Designing an antibody Fv against the Lin0777 protein

The surface of Lin0777 that this antibody covers combines loops and helices. It offers a polar patch of histidine, threonine and serine, a loop bearing leucine, phenylalanine and glycine, and a helix ending beside a proline.

Target sequence: MPVAIIIGTHGEAARELLKSAEMIIGKQDNVEFITFVPGENTDTLITKYKEKLDKLDTSEGVIFMVDLFGGSPYNASSQIALPEENMDVITGVNIPMLLETLSMRAASNQKDLVKTALTAGSDGVKSLKESLPKKETEVGEDDL

Starting design: VH: EVTLKESGPALVKPTQTLTLTCTFSGFPGFYGMNTVGWIRQPPGKALEWLANINLDDEKWYNPSLKNRLTISKDTSKNQVVLTMTNMDPVDTATYYCARIVIGGDNVWGQGTMVTVSS VL: DIQMTQSPSSLSASVGDRVTITCLASEDIKKFLAWYQQKPGKAPKLLIYAASYLQSGVPSRFSGSGSGTDYTLTISSLQPEDFATYYCQQMWSMPWTFGGGTKVEIK

In silico complex, binder last:
């Protein structure tokens, strides 16, 4: 089985992120998600993560993909991952990160896959107008 | 870069309630500051953790002090507030607010000295 | 509560010396340990998180190691700016508790 992925976000976003990714690349095995709804806390999320880990093949490692650095989904996954050599947590999950990670899992070990995910998540965020070349006269001429 | 600054009274009389405010400025804004805590240090002594609050309003208190402490946040003012009741001279310390997370990137305020005496 | 026993409480050393500071936790803290440097009148500064990970901007002469209950901060070649008090903190279980500190002084 490829590297296991668990998506953990505030609200229902993790479910919908996986649905969006699978709309593009098809059904994925060895992937789970958790939700975080009002009334839950870090301990509740740890329990949810452990239940999902029981459904996964973790022999090739685990990557937790979460929304906010230092948030409850991050803190809960970090309590599980930090003691484990073959687990890691990535924040700022987005569709480019998820697509590249899922498509590359069969060809990458867990540590290399983490690097791939970080690059894809960052490179996949663009501004249409910031990506355009500036006119030569607009910047140099006006800055004086 | 974000900056944290403690504010509150420098002198409090025994039995009074202490209110300390931690104010955030800079980047990332308050919503990029997920977990904020209060730590105190009596003169010449070790650091003591008091309370934490995160953006999800999850709160943790030092059990030895939990009946005296209340932590809250006001996101519209970029503030976290600590209230400590029934102050005593042994509570004389420098009080810090800080963002403290497991994955590093911790930021501390400069601290504010609170003296409790008659 | 998890008690953190830090030793030594103070030490004297010369520039260039190798310095070792230890923290002993009263129970397994799963490498949830941070090391801080504090200079007089200043807030603590994070050096090491998760027992062995160097915080960005911290010189490579600082390193952390350990597991279970036994943890160590090492300064491989002491510099003049390293004279300070050092604290460990466990972040495994609330309350997050600190060691008693180690004051590093110039010999």
């Amino acid at each position: 089985m490829p590297v296991a992925i668990i998506i953990g976000t505030h609200g229902e976003a993790a479910r919908e992120l996986l649905k969006s990714a699978e709309m593009i690349i098809g059904k994925q095995d060895n992937v789970e998600f958790i939700t975080f709804v009002p009334g839950e806390n870090t301990d509740t999320l740890i329990t949810k993560y452990k239940e999902k880990l029981d459904k996964l093949d973790t022999s090739e490692g685990v990557i937790f993909m979460v929304d906010l650095f230092g948030g409850s989904p991050y803190n809960a996954s970090s309590q599980i991952a930090l003691p484990e050599e073959n687990m890691d947590v990535i924040t700022g999950v987005n569709i480019p990160m998820l697509l590249e990670t899922l498509s590359m899992r069969a060809a990458s070990n867990q540590k290399d896959l983490v690097k791939t995910a970080l690059t894809a998540g960052s490179d996949g965020v663009k501004s249409l107008k910031e990506s355009l070349p500036k006119k030569e006269t607009e910047v140099g001429e006006d800055d004086l | 870069e974000v900056t944290l600054k403690e504010s509150g009274p420098a002198l409090v009389k025994p039995t009074q309630t202490l209110t300390l405010t931690c104010t955030f400025s800079g980047f990332p804004g308050f919503y990029g500051m997920n977990t904020v805590g209060w730590i105190r240090q009596p003169p010449g002594k070790a650091l003591e953790w008091l309370a934490n609050i995160n953006l999800d309003d999850e709160k943790w208190y030092n059990p030895s002090l939990k009946n005296r402490l209340t932590i809250s946040k006001d996101t519209s003012k970029n503030q976290v507030v600590l209230t400590m009741t029934n102050m005593d001279p042994v509570d004389t310390a420098t009080y810090y607010c800080a963002r403290i997370v497991i994955g590093g990137d911790n930021v501390w305020g400069q601290g504010t000295m609170v003296t409790v005496s008659s | 509560d998890i008690q953190m026993t830090q030793s030594p409480s103070s030490l004297s050393a010369s520039v260039g010396d190798r310095v070792t500071i230890t923290c002993l936790a009263s129970e397994d803290i799963k490498k949830f340990l941070a090391w801080y440097q504090q200079k007089p009148g200043k807030a603590p500064k994070l050096l090491i998180y998760a027992a062995s990970y160097l915080q960005s901007g911290v010189p490579s002469r600082f390193s952390g190691s350990g597991s279970g209950t036994d943890y160590t901060l090492t300064i491989s070649s002491l510099q003049p700016e390293d004279f300070a008090t050092y604290y460990c903190q466990q972040m495994w279980s609330m309350p997050w508790t600190f060691g008693g500190g180690t004051k590093v002084e110039i010999k």

Numbering runs sequentially along each chain and follows no antibody scheme. At the start, heavy Asn54, Asp56 and Glu58 in CDR-H2 form hydrogen bonds with the polar patch, target His10, Thr42 and Ser72. Heavy Asn34 and Val101 meet target Gly70 and Phe69 respectively, while light Phe32 lies against target Gln79, Leu82 and Pro83. All structures and binding effects here are computed and would need confirming by experiment.

1. How would heavy N34H and D56Y change the binder's engagement with the target? Result: predicted engagement weakens greatly, so the starting design remains the current lead. In CDR-H1, His34 only grazes target Gly70, where asparagine rested. Heavy Tyr56 keeps contact with target Phe36 and bonds to the Val37 backbone, but gives up aspartate's hydrogen bonds to His10 and Ser72. Either substitution could be responsible.

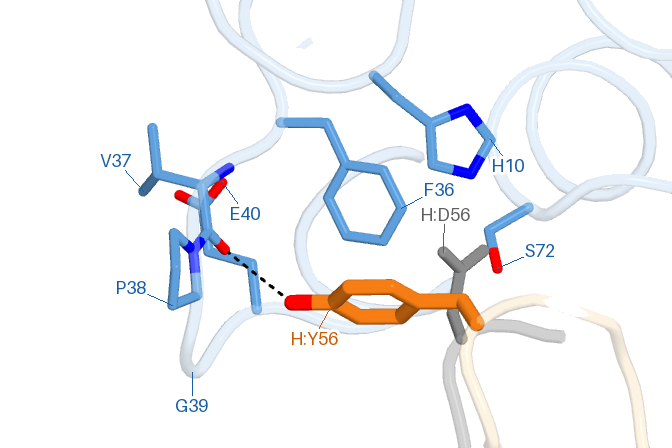
Heavy D56Y, with the old side chain gray, the new one orange, and target residues including His10, Phe36, Val37 and Ser72 blue. Dashes in these pictures mark polar contacts in a single prediction; some don't hold up in repeat predictions, and the text doesn't count them.

2. How would you characterise the impact of heavy I102L on the bound state? Result: the modelled bound state is essentially unaltered, and the substitution is dropped. This CDR-H3 isoleucine brushes target Leu82, and leucine extends that light contact to Asn75, Ser78 and Gln79. Heavy Leu55 also settles against target Leu68. Exchanging similar, loosely held side chains probably buries little extra surface.

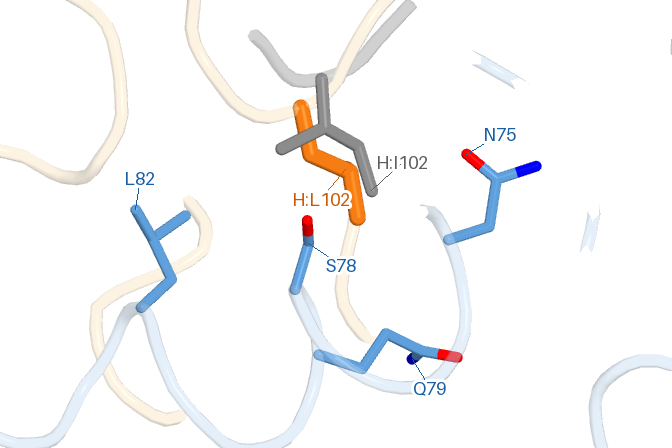
Heavy I102L beside target Asn75, Ser78, Gln79 and Leu82.

3. Is the candidate with light K31L and A50G a stronger or weaker binder than the current lead? Result: stronger by prediction, and it becomes the current lead. In CDR-L1, Lys31 skimmed target Leu82, and leucine skims Pro83 too. In CDR-L2, glycine loosens alanine's contact with target Leu82. An uncharged side chain may suit this nonpolar patch, but these faint contacts neither explain the gain nor assign it to one substitution.

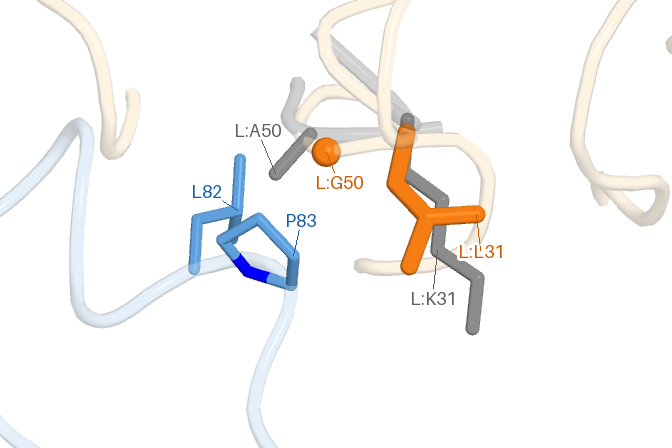
Light K31L and A50G beside target Leu82 and Pro83.

4. How would heavy G103R change engagement with the target? Result: computed engagement weakens, and the current lead stands. Arginine lies against target Phe69, which the CDR-H3 glycine only grazed, but heavy Val101 loses its contact with target Tyr74. A long, charged side chain here may disturb how the loop sits.

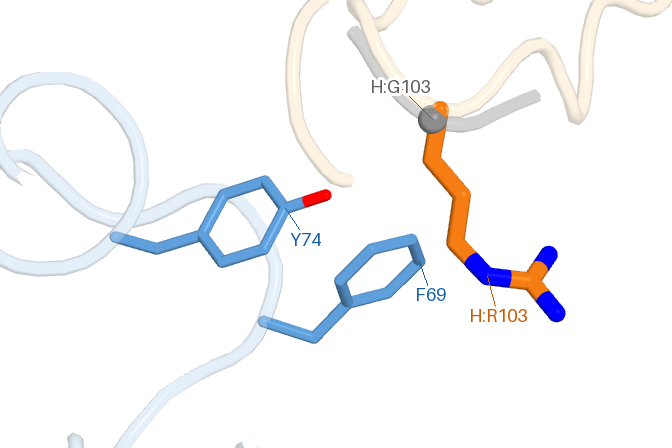
Heavy G103R with target Phe69 and Tyr74.

5. What do heavy D56Y and I102L together do to the bound state? Result: it is destabilised in the model, and neither is kept. Heavy Tyr56 retains target Phe36 but loses the bonds to His10 and Ser72. Heavy Leu102 lacks the backbone hydrogen bond that isoleucine makes to target Tyr74 in the current lead, and light Trp92 leaves target Gln79. Since I102L alone made little difference to the starting design, suspicion falls on D56Y.

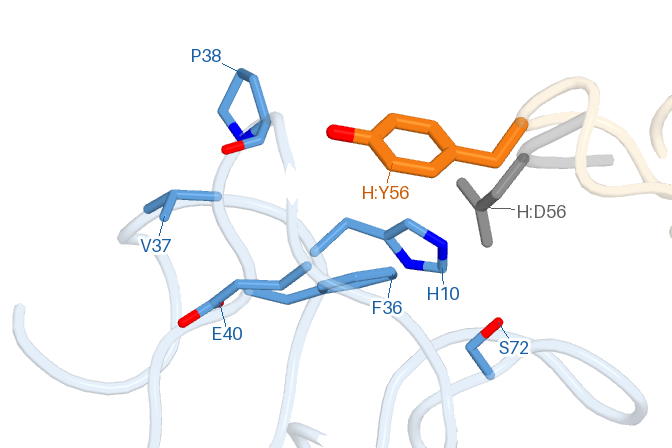
Heavy D56Y near target His10, Phe36 and Ser72.

6. Does the candidate with heavy N34S and T35V bind more strongly or more weakly than the current lead? Result: neither; it is predicted to be about on par and is set aside. Heavy Ser34 stays against target Gly70 and replaces packing against Phe69 with a hydrogen bond to its backbone, plausibly an even trade. Heavy Val35, like threonine, hardly reaches target Gly70 and Asn75.

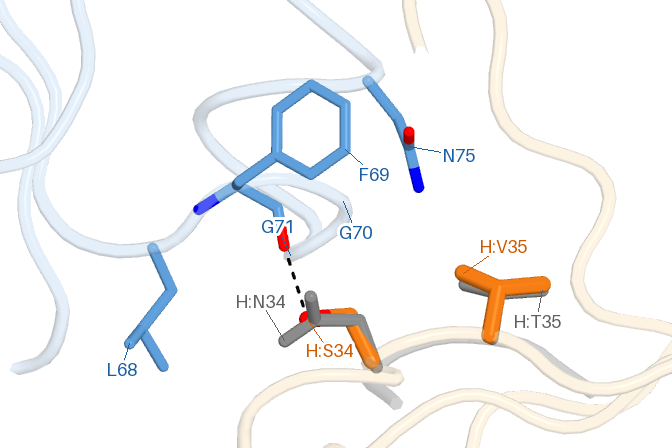
Heavy N34S and T35V near target Phe69, Gly70 and Asn75.

7. How would heavy G103R with light W92V alter engagement? Result: it is predicted to weaken, so both are dropped. Heavy Arg103 again meets target Phe69 while heavy Val101 loses Tyr74. Heavy Asn34 also loses target Phe69, though heavy Leu55 gains Gly70. In CDR-L3, valine seems too short to replace tryptophan against target Gln79, but its separate cost is unknown.

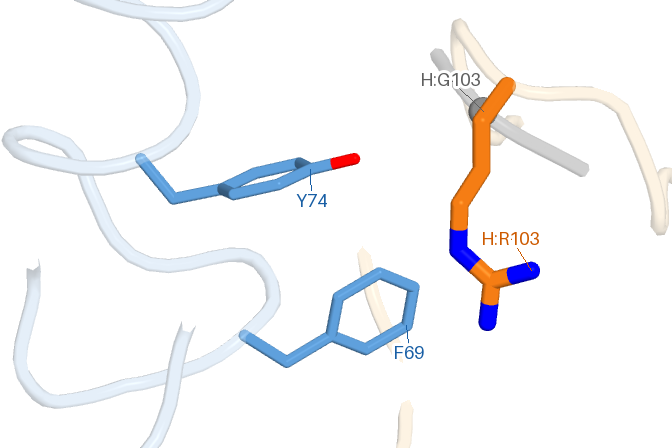
Heavy G103R beside target Phe69 and Tyr74.

8. How would you describe the effect of heavy L55D and G103K on the bound state? Result: the computed complex is destabilised, and the current lead stays. Heavy Asp55 keeps leucine's contact with target Leu68 and adds packing and a backbone hydrogen bond at Gly70, while heavy Lys103 finds no steady partner. Heavy Asn54 gains a bond to target Asn75, but heavy Asp56 exchanges its hold on target Phe36 and Ser72 for contact with Gly71. Heavy Val101 again loses target Tyr74, so either loop could account for the decline.

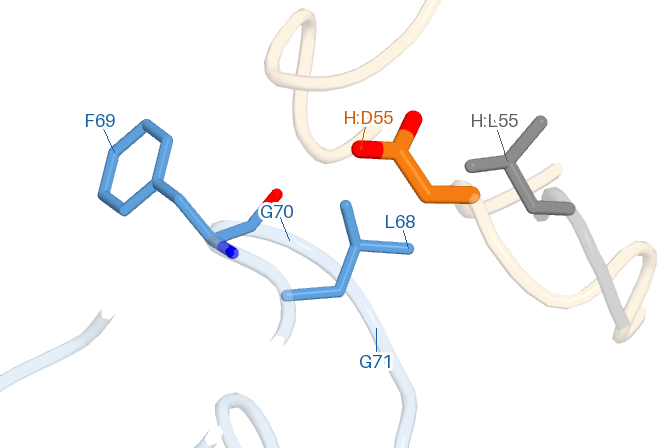
Heavy L55D with target Leu68, Phe69, Gly70 and Gly71.

9. Is the candidate with light K30R and L31G stronger or weaker than the current lead? Result: weaker by prediction, and it is discarded. Light Arg30 brushes target Pro83 as lysine did, while light Gly31 grazes only Leu82, no longer Pro83. Packing also lapses between light Trp92 and target Gln79, and between heavy Asp56 and target His10. Removing leucine's nonpolar surface may matter, though it is not tested alone.

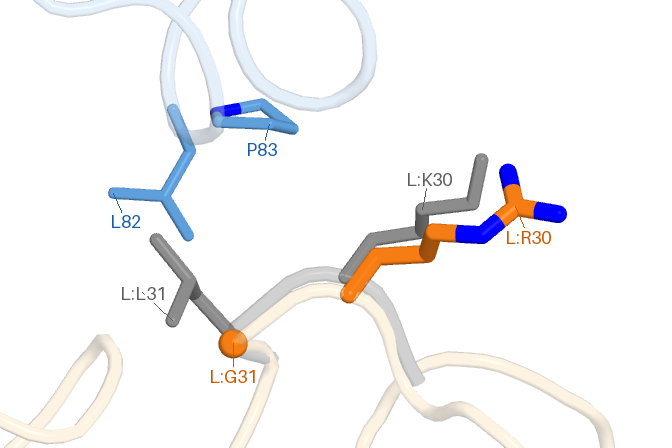
Light K30R and L31G beside target Leu82 and Pro83.

10. How would heavy W60S and R99L change engagement? Result: modelled engagement is about unchanged, and neither is carried forward. Heavy Trp60 and Arg99 only skimmed target Thr42 and Phe69 respectively, and their replacements make no lasting contact. Heavy Tyr31 and Leu55 gain target Leu68 and Gly70, while heavy Asn34 and Asp56 lose target Phe69 and Phe36. These shifts may cancel.

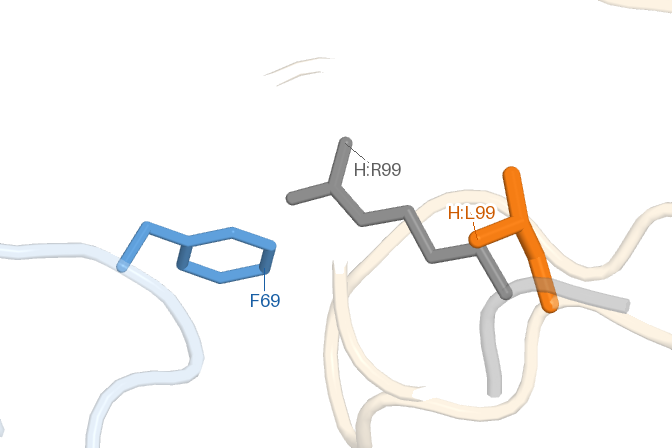
Heavy R99L near target Phe69.

11. What impact do heavy E58S and R99L have on the bound state? Result: it is predicted to be greatly destabilised, and the current lead holds. Heavy Glu58 rested against target Asn41 and Thr42, bonding to Ser72 and to Thr42's side chain and backbone. Serine keeps only the Ser72 bond. Heavy Asn34 and Val101 lose target Phe69 and Tyr74, although light Trp92 gains a backbone bond to target Gln79. R99L again removes a faint contact and was tolerated alongside W60S, making E58S the likelier cause.

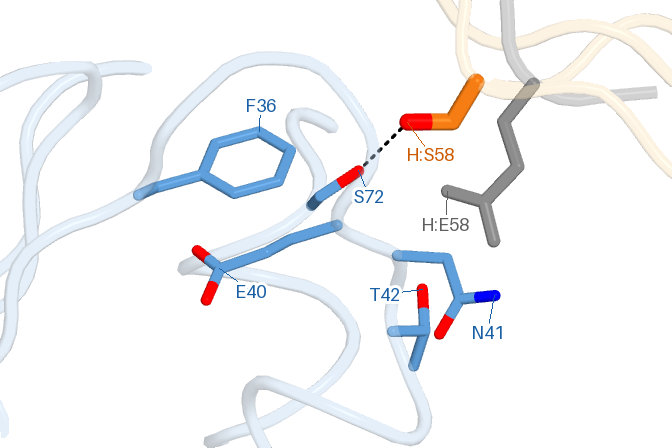
Heavy E58S with target Asn41, Thr42 and Ser72.

12. Does heavy E58N make a stronger or weaker binder than the current lead? Result: weaker in the model, so glutamate stays. Asparagine merely grazes target Ser72 and loses Asn41 and Thr42 altogether. This single substitution suggests that the hydrogen bonds depend on glutamate's reach, its charge, or both.

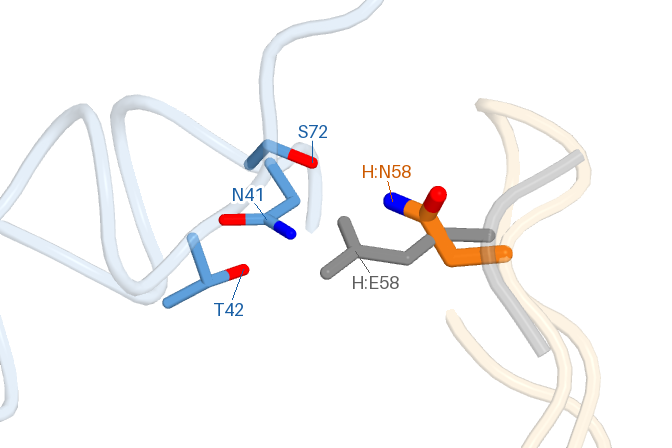
Heavy E58N beside target Asn41, Thr42 and Ser72.

13. How would heavy N34G and N106Q affect engagement? Result: computed engagement stays about the same, and the pair is not adopted. Heavy Gly34 loosens contact with target Phe69 and Gly70, while heavy Ile102 gains target Ser78, perhaps compensating. Heavy position 106 has no steady target partner with either side chain.

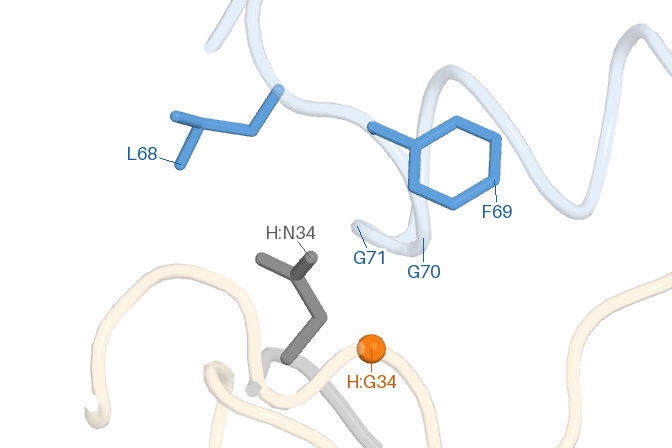
Heavy N34G near target Phe69 and Gly70.

14. How would you characterise the impact of heavy G104W on the bound state? Result: its predicted stability is essentially unaltered, and glycine is retained. Tryptophan presses against target Phe69, which glycine only brushed, and light Lys30 closes on target Pro83. However, heavy Asn34 loses target Phe69, so the new ring may simply replace an existing contact.

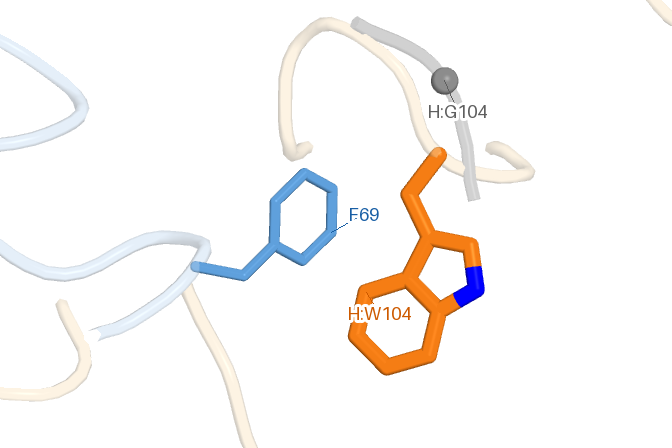
Heavy G104W beside target Phe69.

15. Is the heavy T35M candidate a stronger or weaker binder than the current lead? Result: stronger by prediction, and it becomes the current lead. Methionine, like threonine, only skims target Gly70 and Asn75, so its own contacts do not explain the gain. Heavy Tyr31 now rests against target Leu68, which may reflect a shift in CDR-H1, although that contact also appeared in candidate 10 without a net benefit.

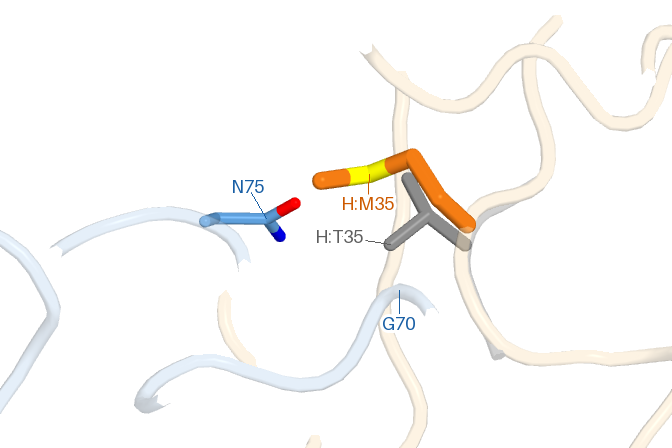
Heavy T35M near target Gly70 and Asn75.

The best design overall carries light K31L, light A50G and heavy T35M. It is predicted to bind better than the start, with a confidently modelled interface.

Final design: VH: EVTLKESGPALVKPTQTLTLTCTFSGFPGFYGMNMVGWIRQPPGKALEWLANINLDDEKWYNPSLKNRLTISKDTSKNQVVLTMTNMDPVDTATYYCARIVIGGDNVWGQGTMVTVSS VL: DIQMTQSPSSLSASVGDRVTITCLASEDIKLFLAWYQQKPGKAPKLLIYGASYLQSGVPSRFSGSGSGTDYTLTISSLQPEDFATYYCQQMWSMPWTFGGGTKVEIK

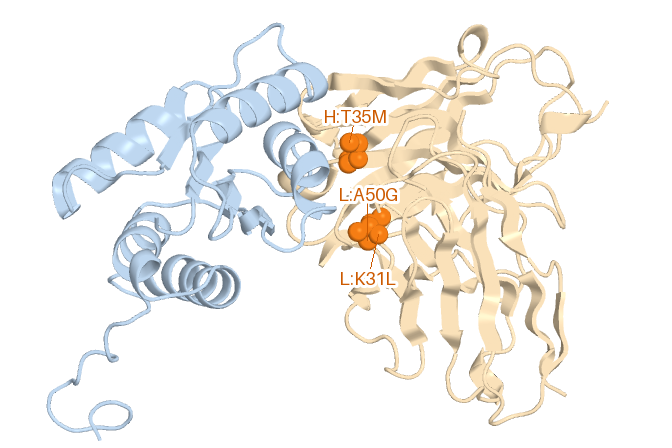
The final complex, with the target pale blue, the binder pale orange and side chains that differ from the start as orange spheres.

What does this target want from a binder? At target His10, Thr42 and Ser72, the predictions favor hydrogen-bonding partners: heavy Asn54, a short acid at heavy 56 and a longer acid at heavy 58. Nonpolar and aromatic side chains carry much of the rest, with heavy Tyr31 on target Leu68, heavy Val101 on target Phe69 and Tyr74, and light Phe32 and Trp92 around target Gln79. The predictions also favor methionine at heavy 35 and light Leu31 paired with Gly50, while heavy 34 tolerates smaller residues in the pairs tried.

They argue against shortening and neutralising heavy Glu58, against tyrosine at heavy 56, and against long, positive side chains at heavy 103. Extra bulk against target Phe69 brings no predicted gain where it displaces contacts already made.